The target was a PAS domain-containing protein from Thalassobaculum sp.

Target sequence: MLDSERWRISIRPLHDGVPAFPGFESIVDLWNRKRGGRLLPSRRDFELWDLGHWAGHVNFSIRTDRGPRFSLYGSENARLFGKDLTGQFLCDHIVDDYRSEIVSFFEELSRQIAVGHISGQSVMLDRQWLSVETLVLPLGDDHLIANRFMHVINAAIGPWMGTPRGWLADPH

Starting minibinder: MSRRRSAIAYIRLLFGLYSDDILDIANSGDEEARSALRSFYDAVRAWQRGEISDDEIFEALKRFHEVLKRWRRRRR

Backbone model:
């Protein structure tokens, strides 16, 4: 697990158990139910109404050699970050200095079969003034190889002051 | 948050989750499924123009979601 003054990255392999991250309990529970006894859920295991209040705050992506490419960019995320990134590569929209670290993060999620968590100041172009907490849940079309990701974003306007617990999990 | 913003989220989610099924329907010879797809798309456009309510677009979402579920069970 790597920490920095601006942001923190955590990688939790599933062989160590399903991790808990405050404020993400309901989406982790959903993801865990969808996989059942299999190592990973597939994207097709998620139906329209499953996401509840997370609808709009979830992106889906496909793993590529150039990092994840979004197959769906959630509408609330698009509103907050100012553009719909569906069909685009995440790393084309990352400040240059952080691209290799982000590529490495996603590669490690696939290699280890792990849940990832990033919190801190946003490294997205034109949105560095956002505070961001992102949970990344691996998905597998064959339930075994992590070839897709589900990105769950909790973000707010303003400087990073430490991860506010449950921005989206607060009831209103 | 708002009913309207929630509708936007679910419309985008439906197209994202069922994109392969929607393309399969569009490219199929199944006129009933293609008509359902056109009707849903027309409802989205009418809703965007303010011609139908937020409740009406949620009913359209429910109806088309059932079409998509039936399509998946039939496998074409």
């Amino acid at each position: 697990m790597l920490d920095s003054e601006r942001w923190r990255i955590s990688i939790r392999p599933l062989h160590d158990g399903v991790p808990a991250f405050p404020g993400f309990e309901s989406i982790v529970d959903l993801w865990n139910r969808k996989r059942g006894g299999r190592l990973l859920p597939s994207r097709r295991d998620f139906e329209l109404w499953d996401l509840g209040h997370w609808a709009g705050h979830v992106n889906f992506s496909i793993r590529t050699d150039r990092g994840p490419r979004f197959s769906l960019y959630g509408s609330e995320n698009a509103r907050l970050f100012g553009k719909d990134l569906t069909g685009q590569f995440l790393c084309d929209h990352i400040v240059d200095d952080y691209r290799s670290e982000i590529v490495s993060f996603f590669e490690e999620l696939s290699r280890q079969i792990a849940v990832g968590h990033i919190s801190g100041q946003s490294v997205m172009l034109d949105r560095q003034w956002l505070s961001v907490e992102t949970l990344v849940l691996p998905l597998g079309d064959d339930h075994l190889i992590a070839n897709r990701f589900m990105h769950v974003i909790n973000a707010a306007i303003g400087p990073w002051m430490g991860t506010p617990r449950g921005w989206l999990a607060d009831p209103h | 948050m708002s009913r309207r913003r929630s509708a936007i989220a679910y419309i985008r989610l439906l197209f994202g989750l069922y994109s392969d099924d929607i393309l399969d329907i569009a490219n199929s010879g199944d006129e009933e499924a293609r008509s359902a797809l056109r009707s849903f798309y027309d409802a989205v456009r009418a809703w965007q123009r303010g011609e139908i309510s937020d409740d009406e677009i949620f009913e359209a979402l429910k109806r088309f979601h059932e079409v998509l579920k039936r399509w998946r069970r039939r496998r074409r």

All structures and shifts in binding described here were predicted by computation, and none was measured.

## Step 1: Position 5

R5N was predicted to weaken binding. In the binder's first helix, Arg5 had formed a salt bridge with target Glu76 and rested against target Arg79 despite their like charges. Asparagine, short and neutral, probably could not replace that pairing. The starting sequence remained the working design.

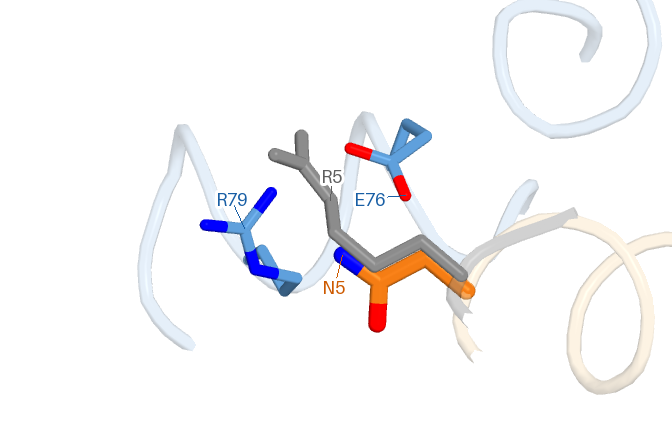
R5N beside target Glu76 and Arg79, with the old side chain in gray, the new one in orange and target residues in blue. These views use one predicted model apiece and draw its polar contacts as dashes; the discussion ignores those that don't recur across predictions.

## Step 2: Positions 20, 61 and 72

D20N + L61P + R72W left predicted binding about the same and was not kept. Binder Asp20 had formed a salt bridge with target Arg44, while in the third helix Leu61 lay against target Trp49 and Arg72 against target Arg44. The variant could not be placed reliably, so its tolerance of a helix-disrupting proline went unexplained.

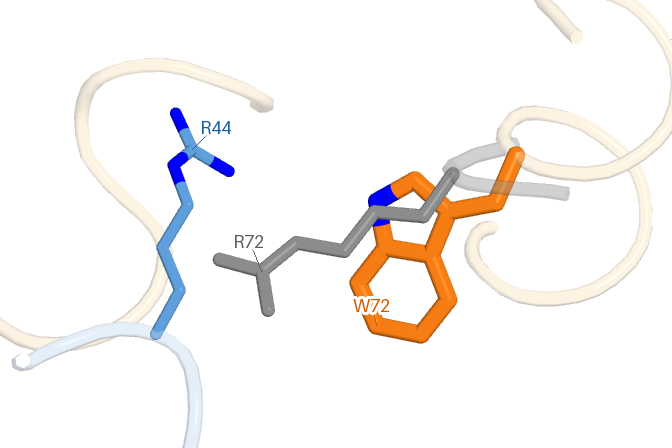
R72W near target Arg44, with the variant laid onto the earlier design's pose.

## Step 3: Positions 10, 13 and 62

With Y10M + L13I + K62H, the modelled interaction hardly changed, and the working design stayed. Binder Tyr10 had touched target Leu48, Trp49 and Ala55; binder Leu13 met target Leu48, Leu51 and Ala55; and binder Lys62 lay on Trp49. The replacements could plausibly cover this nonpolar surface too, though their positions were uncertain.

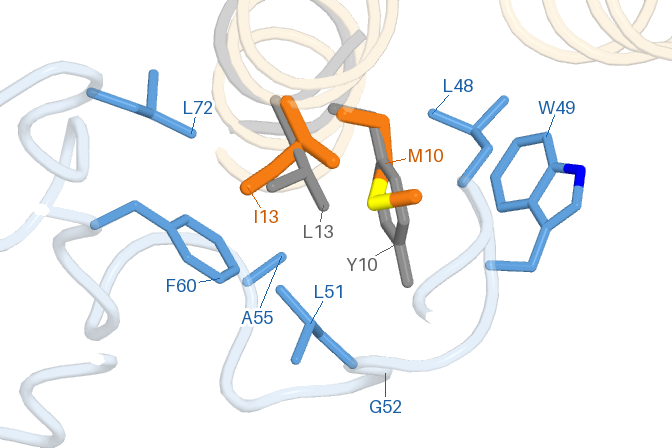
L13I and Y10M among target Leu48, Trp49, Leu51 and Ala55.

## Step 4: Positions 10, 12 and 14

Y10N + R12E + L14F made no clear difference to predicted binding and was set aside. Binder Asn10 retained only target Trp49 from tyrosine's contacts. Binder Arg12 had paired with target Asp84, whereas Glu12 brought a like charge near it. Binder Phe14 met target Leu48, as leucine had.

Gains elsewhere may have offset the losses: target Glu47 acquired a hydrogen bond with binder Tyr18 and a salt bridge with binder Arg72, and binder Leu61 reached target Leu48.

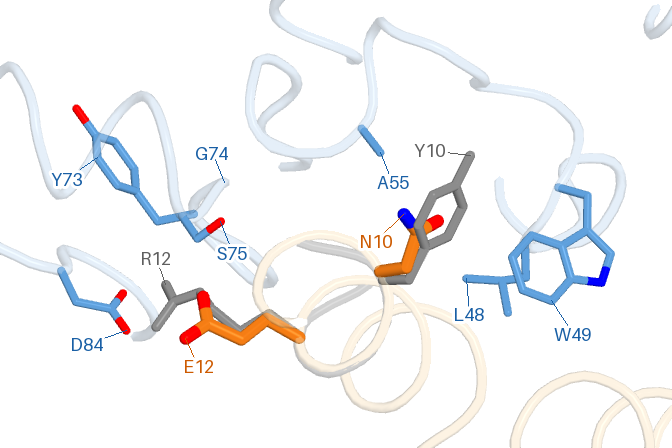
R12E and Y10N with target Leu48, Trp49, Tyr73, Ser75 and Asp84.

## Step 5: Positions 5, 10 and 27

Predicted binding was weaker with R5E + Y10N + N27D, which was dropped. Binder Glu5 may have repelled target Glu76, and the small Asn10 probably covered less of target Leu48 and Ala55 than tyrosine had. Binder Asn27 had made no lasting contact. With no dependable pose, the three effects could not be separated.

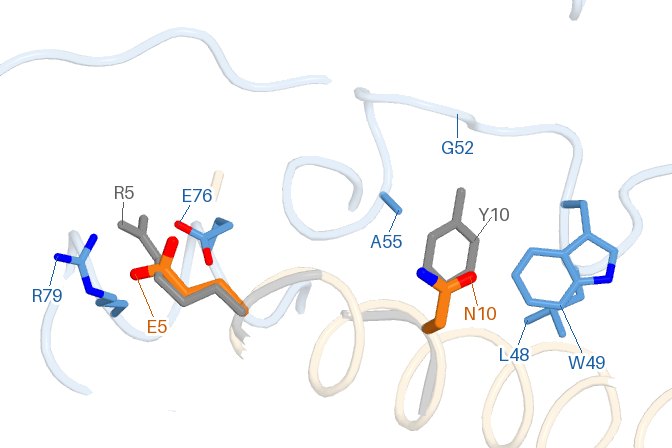
Y10N and R5E overlaid on the earlier pose, with target Leu48, Trp49, Glu76 and Arg79.

## Step 6: Positions 9, 12 and 58

A9Q + R12K + F58V made the design less likely to bind, by the model, and was discarded. Binder Ala9 had sat against target Ala55, Arg12 had hydrogen-bonded to the backbone of target Tyr73, and Phe58 had leaned on target Trp49. Glutamine might have crowded the first site, or valine fallen short of the last, but the new contacts were unresolved.

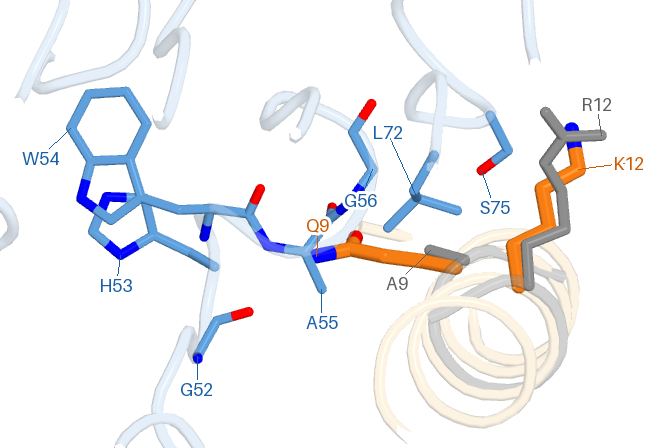
R12K and A9Q superimposed on the earlier pose, near target Ala55, Leu72 and Ser75.

## Step 7: Positions 18, 58 and 62

The modelled interaction got weaker with Y18H + F58M + K62R, so the working design stood. Binder Tyr18 had covered target Leu48, while binder Phe58 and Lys62 both touched target Trp49. Replacing two large aromatic side chains may have loosened this packing, although the variant's placement was unclear.

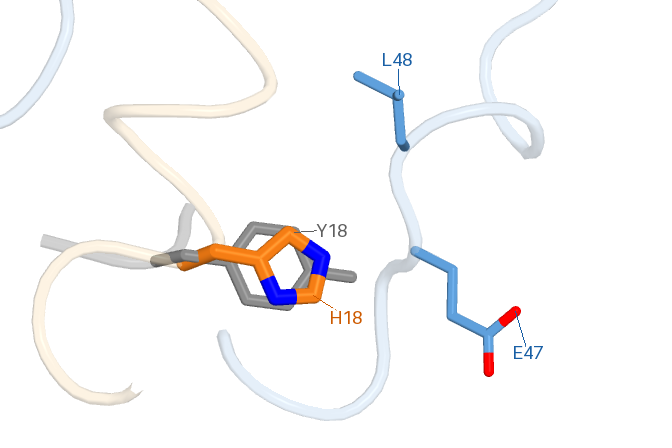
Y18H next to target Glu47 and Leu48.

## Step 8: Position 62

K62H alone was predicted to strengthen binding and entered the working design. Binder His62 lay against target Trp49 just as lysine had, and its flat ring may have suited the indole better than a flexible, charged chain. In step 3, the accompanying changes had apparently masked this benefit.

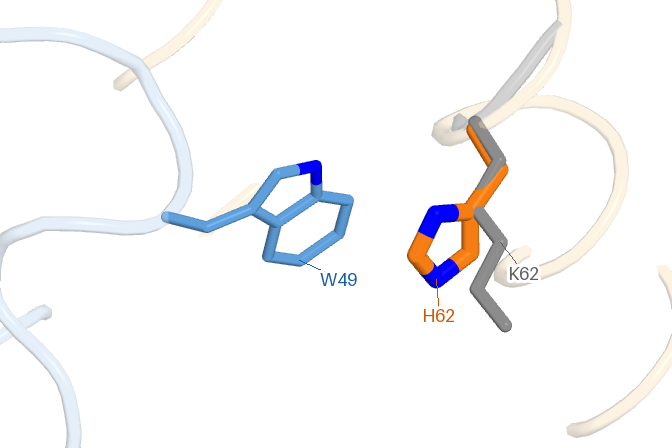
K62H beside target Trp49.

## Step 9: Position 17

The L17F variant was predicted to bind more weakly than the new working design and was not retained. Leu17, in the binder's first helix, had fitted against target Arg43 and Phe60. A larger, rigid ring may have been too bulky there, though no reliable pose confirmed it.

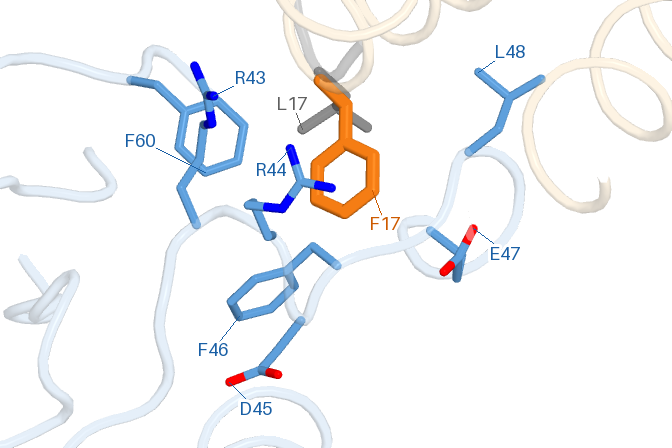
L17F laid onto the earlier pose, with target Arg43, Glu47 and Phe60.

## Step 10: Positions 9, 17 and 19

A9P + L17Y + S19N weakened the modelled interaction and was left behind. Binder Ser19 had only grazed target Arg43. The new geometry was uncertain, but proline could have distorted the helix facing target Ala55, and tyrosine again put a bulky ring where leucine had met target Phe60.

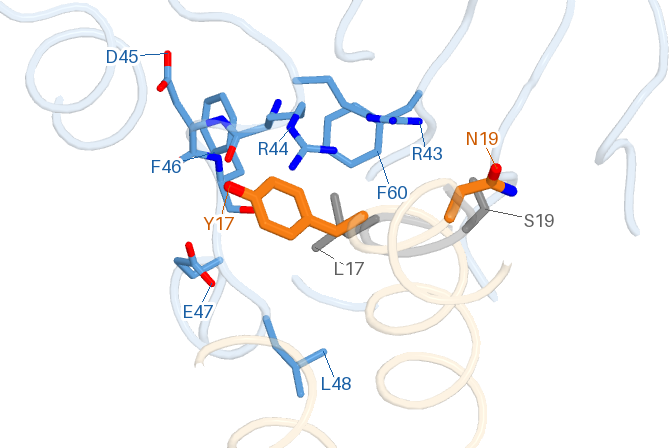
L17Y and S19N overlaid on the earlier pose, near target Arg43, Arg44 and Phe60.

## Step 11: Positions 1, 5 and 62

With M1D + R5Q + H62W, predicted binding was far weaker, and none was kept. Binder Met1 and Arg5 had both contacted target Glu76, so adding an acid while removing a positive charge was probably unfavorable. Tryptophan also replaced the binder histidine on target Trp49. The model settled on no clear arrangement, leaving each change's share unknown.

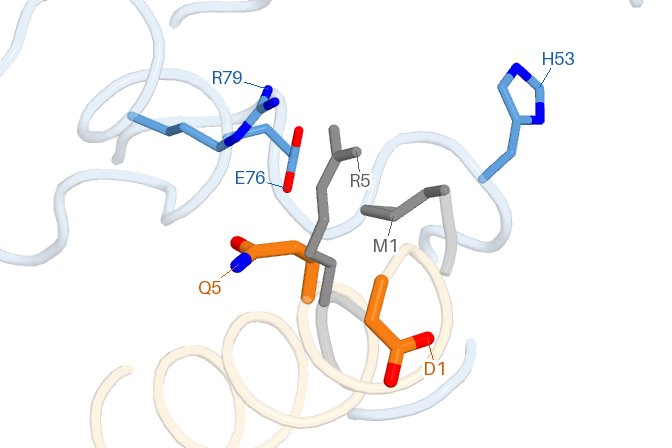
R5Q and M1D placed on the earlier pose, with target His53, Glu76 and Arg79.

## Step 12: Position 5

R5E by itself made the modelled interaction far weaker and was rejected. Binder Glu5 could not be located with confidence, but it put a negative charge where arginine had paired with target Glu76. Together with step 1, this suggested that the pairing mattered more than any repulsion between arginine and target Arg79.

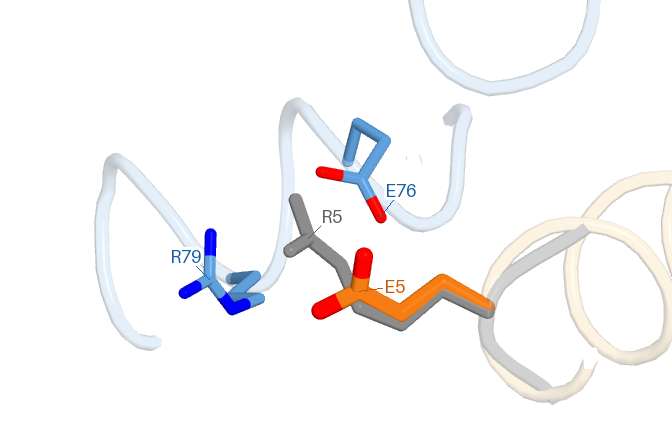
R5E superimposed on the earlier pose, beside target Glu76 and Arg79.

## Step 13: Positions 10, 12 and 75

The Y10H + R12D + R75H variant was predicted to bind far more tightly and became the working design. Binder His10 kept tyrosine's packing against target Leu48, Trp49 and Ala55, without the hydrogen bond to the backbone of target Gly52. Binder Asp12 only brushed target Leu72 and Ser75, giving up arginine's links to target Tyr73 and Asp84.

Binder position 75 had no stable contact before or after, and binder Arg72 lost a hydrogen bond to the backbone of target Arg44. These contacts, mostly losses, did not explain the gain, and no single change could be credited.

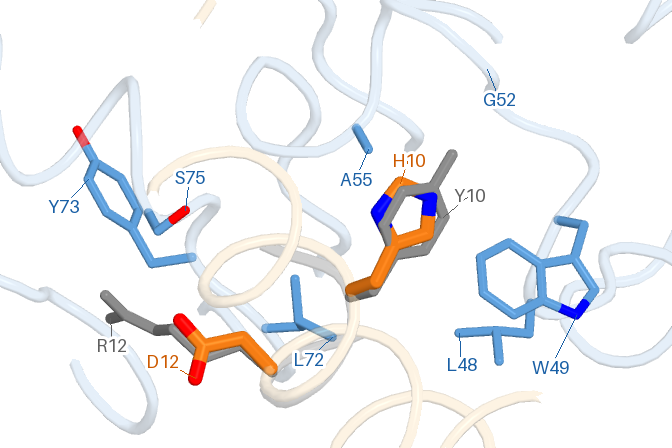
Y10H and R12D with target Leu48, Trp49, Ala55, Leu72 and Ser75.

## Step 14: Position 21

D21E was predicted to weaken binding and was not adopted. Binder Asp21 had scarcely reached target Arg44, whereas the longer Glu21 formed a salt bridge with it, and binder Arg72 regained its bond to that residue's backbone. However, binder Tyr18 lost its hydrogen bond to the backbone of target Leu48. The new charge pair may have come at the expense of the neighboring fit.

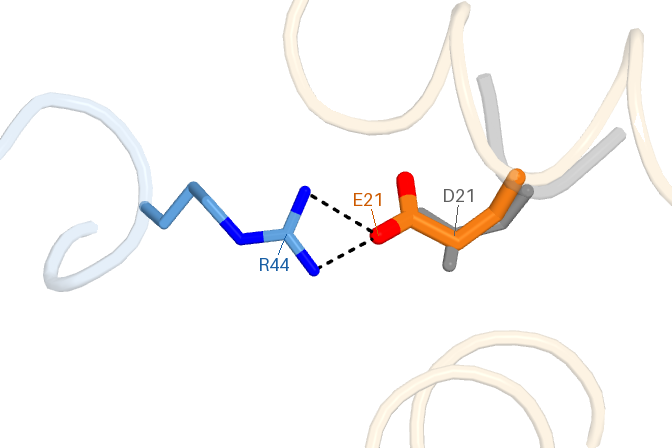
D21E next to target Arg44.

## Step 15: Positions 14, 17 and 61

By the model, L14E + L17F + L61F left the design far less likely to bind, and it was dropped. The binder leucines had contacted target Leu48 (from position 14), Glu47 and Phe60 (from 17), and Trp49 (from 61). No trustworthy pose emerged, but a charge against nonpolar Leu48 may have compounded the cost of L17F seen in step 9.

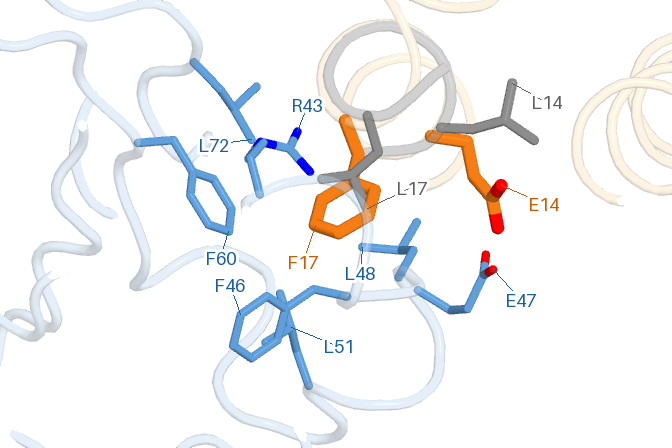
L17F and L14E among target Glu47, Leu48 and Phe60.

## Step 16: Positions 6, 23 and 66

Predicted binding was stronger with S6M + L23A + E66N, and all three joined the working design. None of these binder positions had held a steady contact, and afterward only Met6 lightly touched target Gly52, His53 and Ala55. Binder Tyr18 and His65 gained hydrogen bonds to target Glu47, suggesting an indirect adjustment that could not be traced to one change.

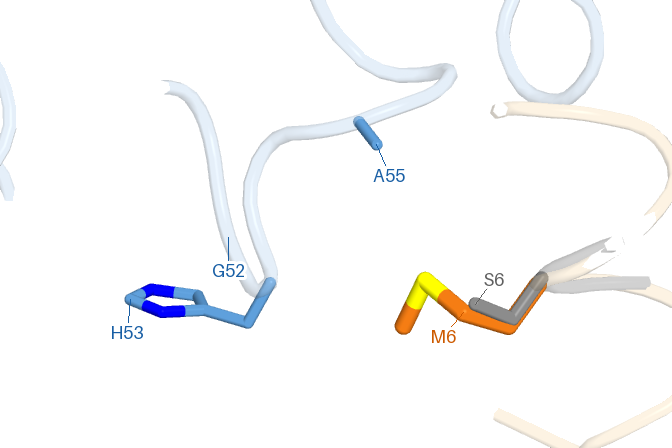
S6M near target Gly52, His53 and Ala55.

## Step 17: Position 57

I57M left the modelled interaction essentially unchanged and was not carried forward. Neither isoleucine nor methionine at this site in the binder's third helix made a persistent contact with the target, consistent with the neutral result.

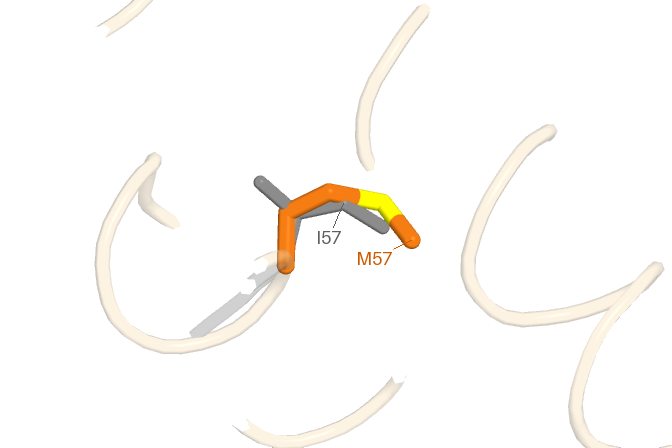
I57M, with no target residue close enough to be drawn.

## The final design and what the predictions favored

The best design came from step 16 and was predicted to bind far more tightly than the start. It carried S6M + Y10H + R12D + L23A + K62H + E66N + R75H.

Final sequence: MSRRRMAIAHIDLLFGLYSDDIADIANSGDEEARSALRSFYDAVRAWQRGEISDDEIFEALHRFHNVLKRWRRRHR

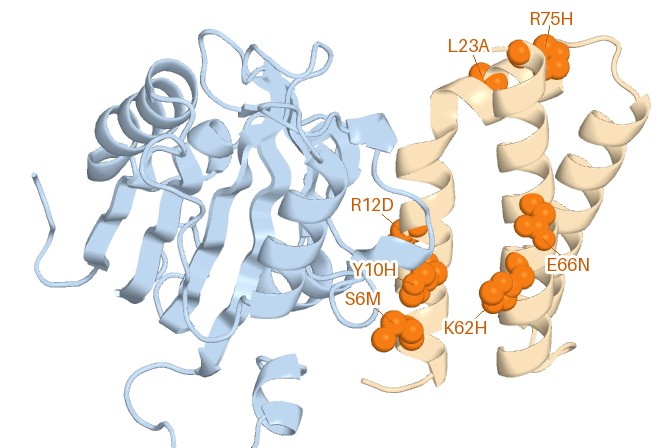
The final complex, with the target in pale blue, the binder in pale orange and side chains that differ from the start as orange spheres.

The predictions favored nonpolar and ring-shaped side chains around target Leu48 and Trp49. Binder Leu14 and Tyr18 covered the former, Phe58, Leu61 and His62 covered the latter, and His10 and His65 touched both. Histidine at 62 was the only improvement isolated by a single change. Binder Ala9 and Leu13 extended the patch to target Ala55, and binder Leu17 to target Phe60.

Among polar contacts, the model favored arginine at binder position 5 facing target Glu76, and the best design had hydrogen-bonding side chains at 18 and 65 facing target Glu47. Other salt bridges were less useful: the one from binder position 12 was dispensable, and adding one at 21 weakened predicted binding. The clearest things to avoid were a neutral amide or an acid at binder position 5 and an aromatic ring at 17. Combined changes also cast doubt on a charge at 14 and on glutamine or proline at 9.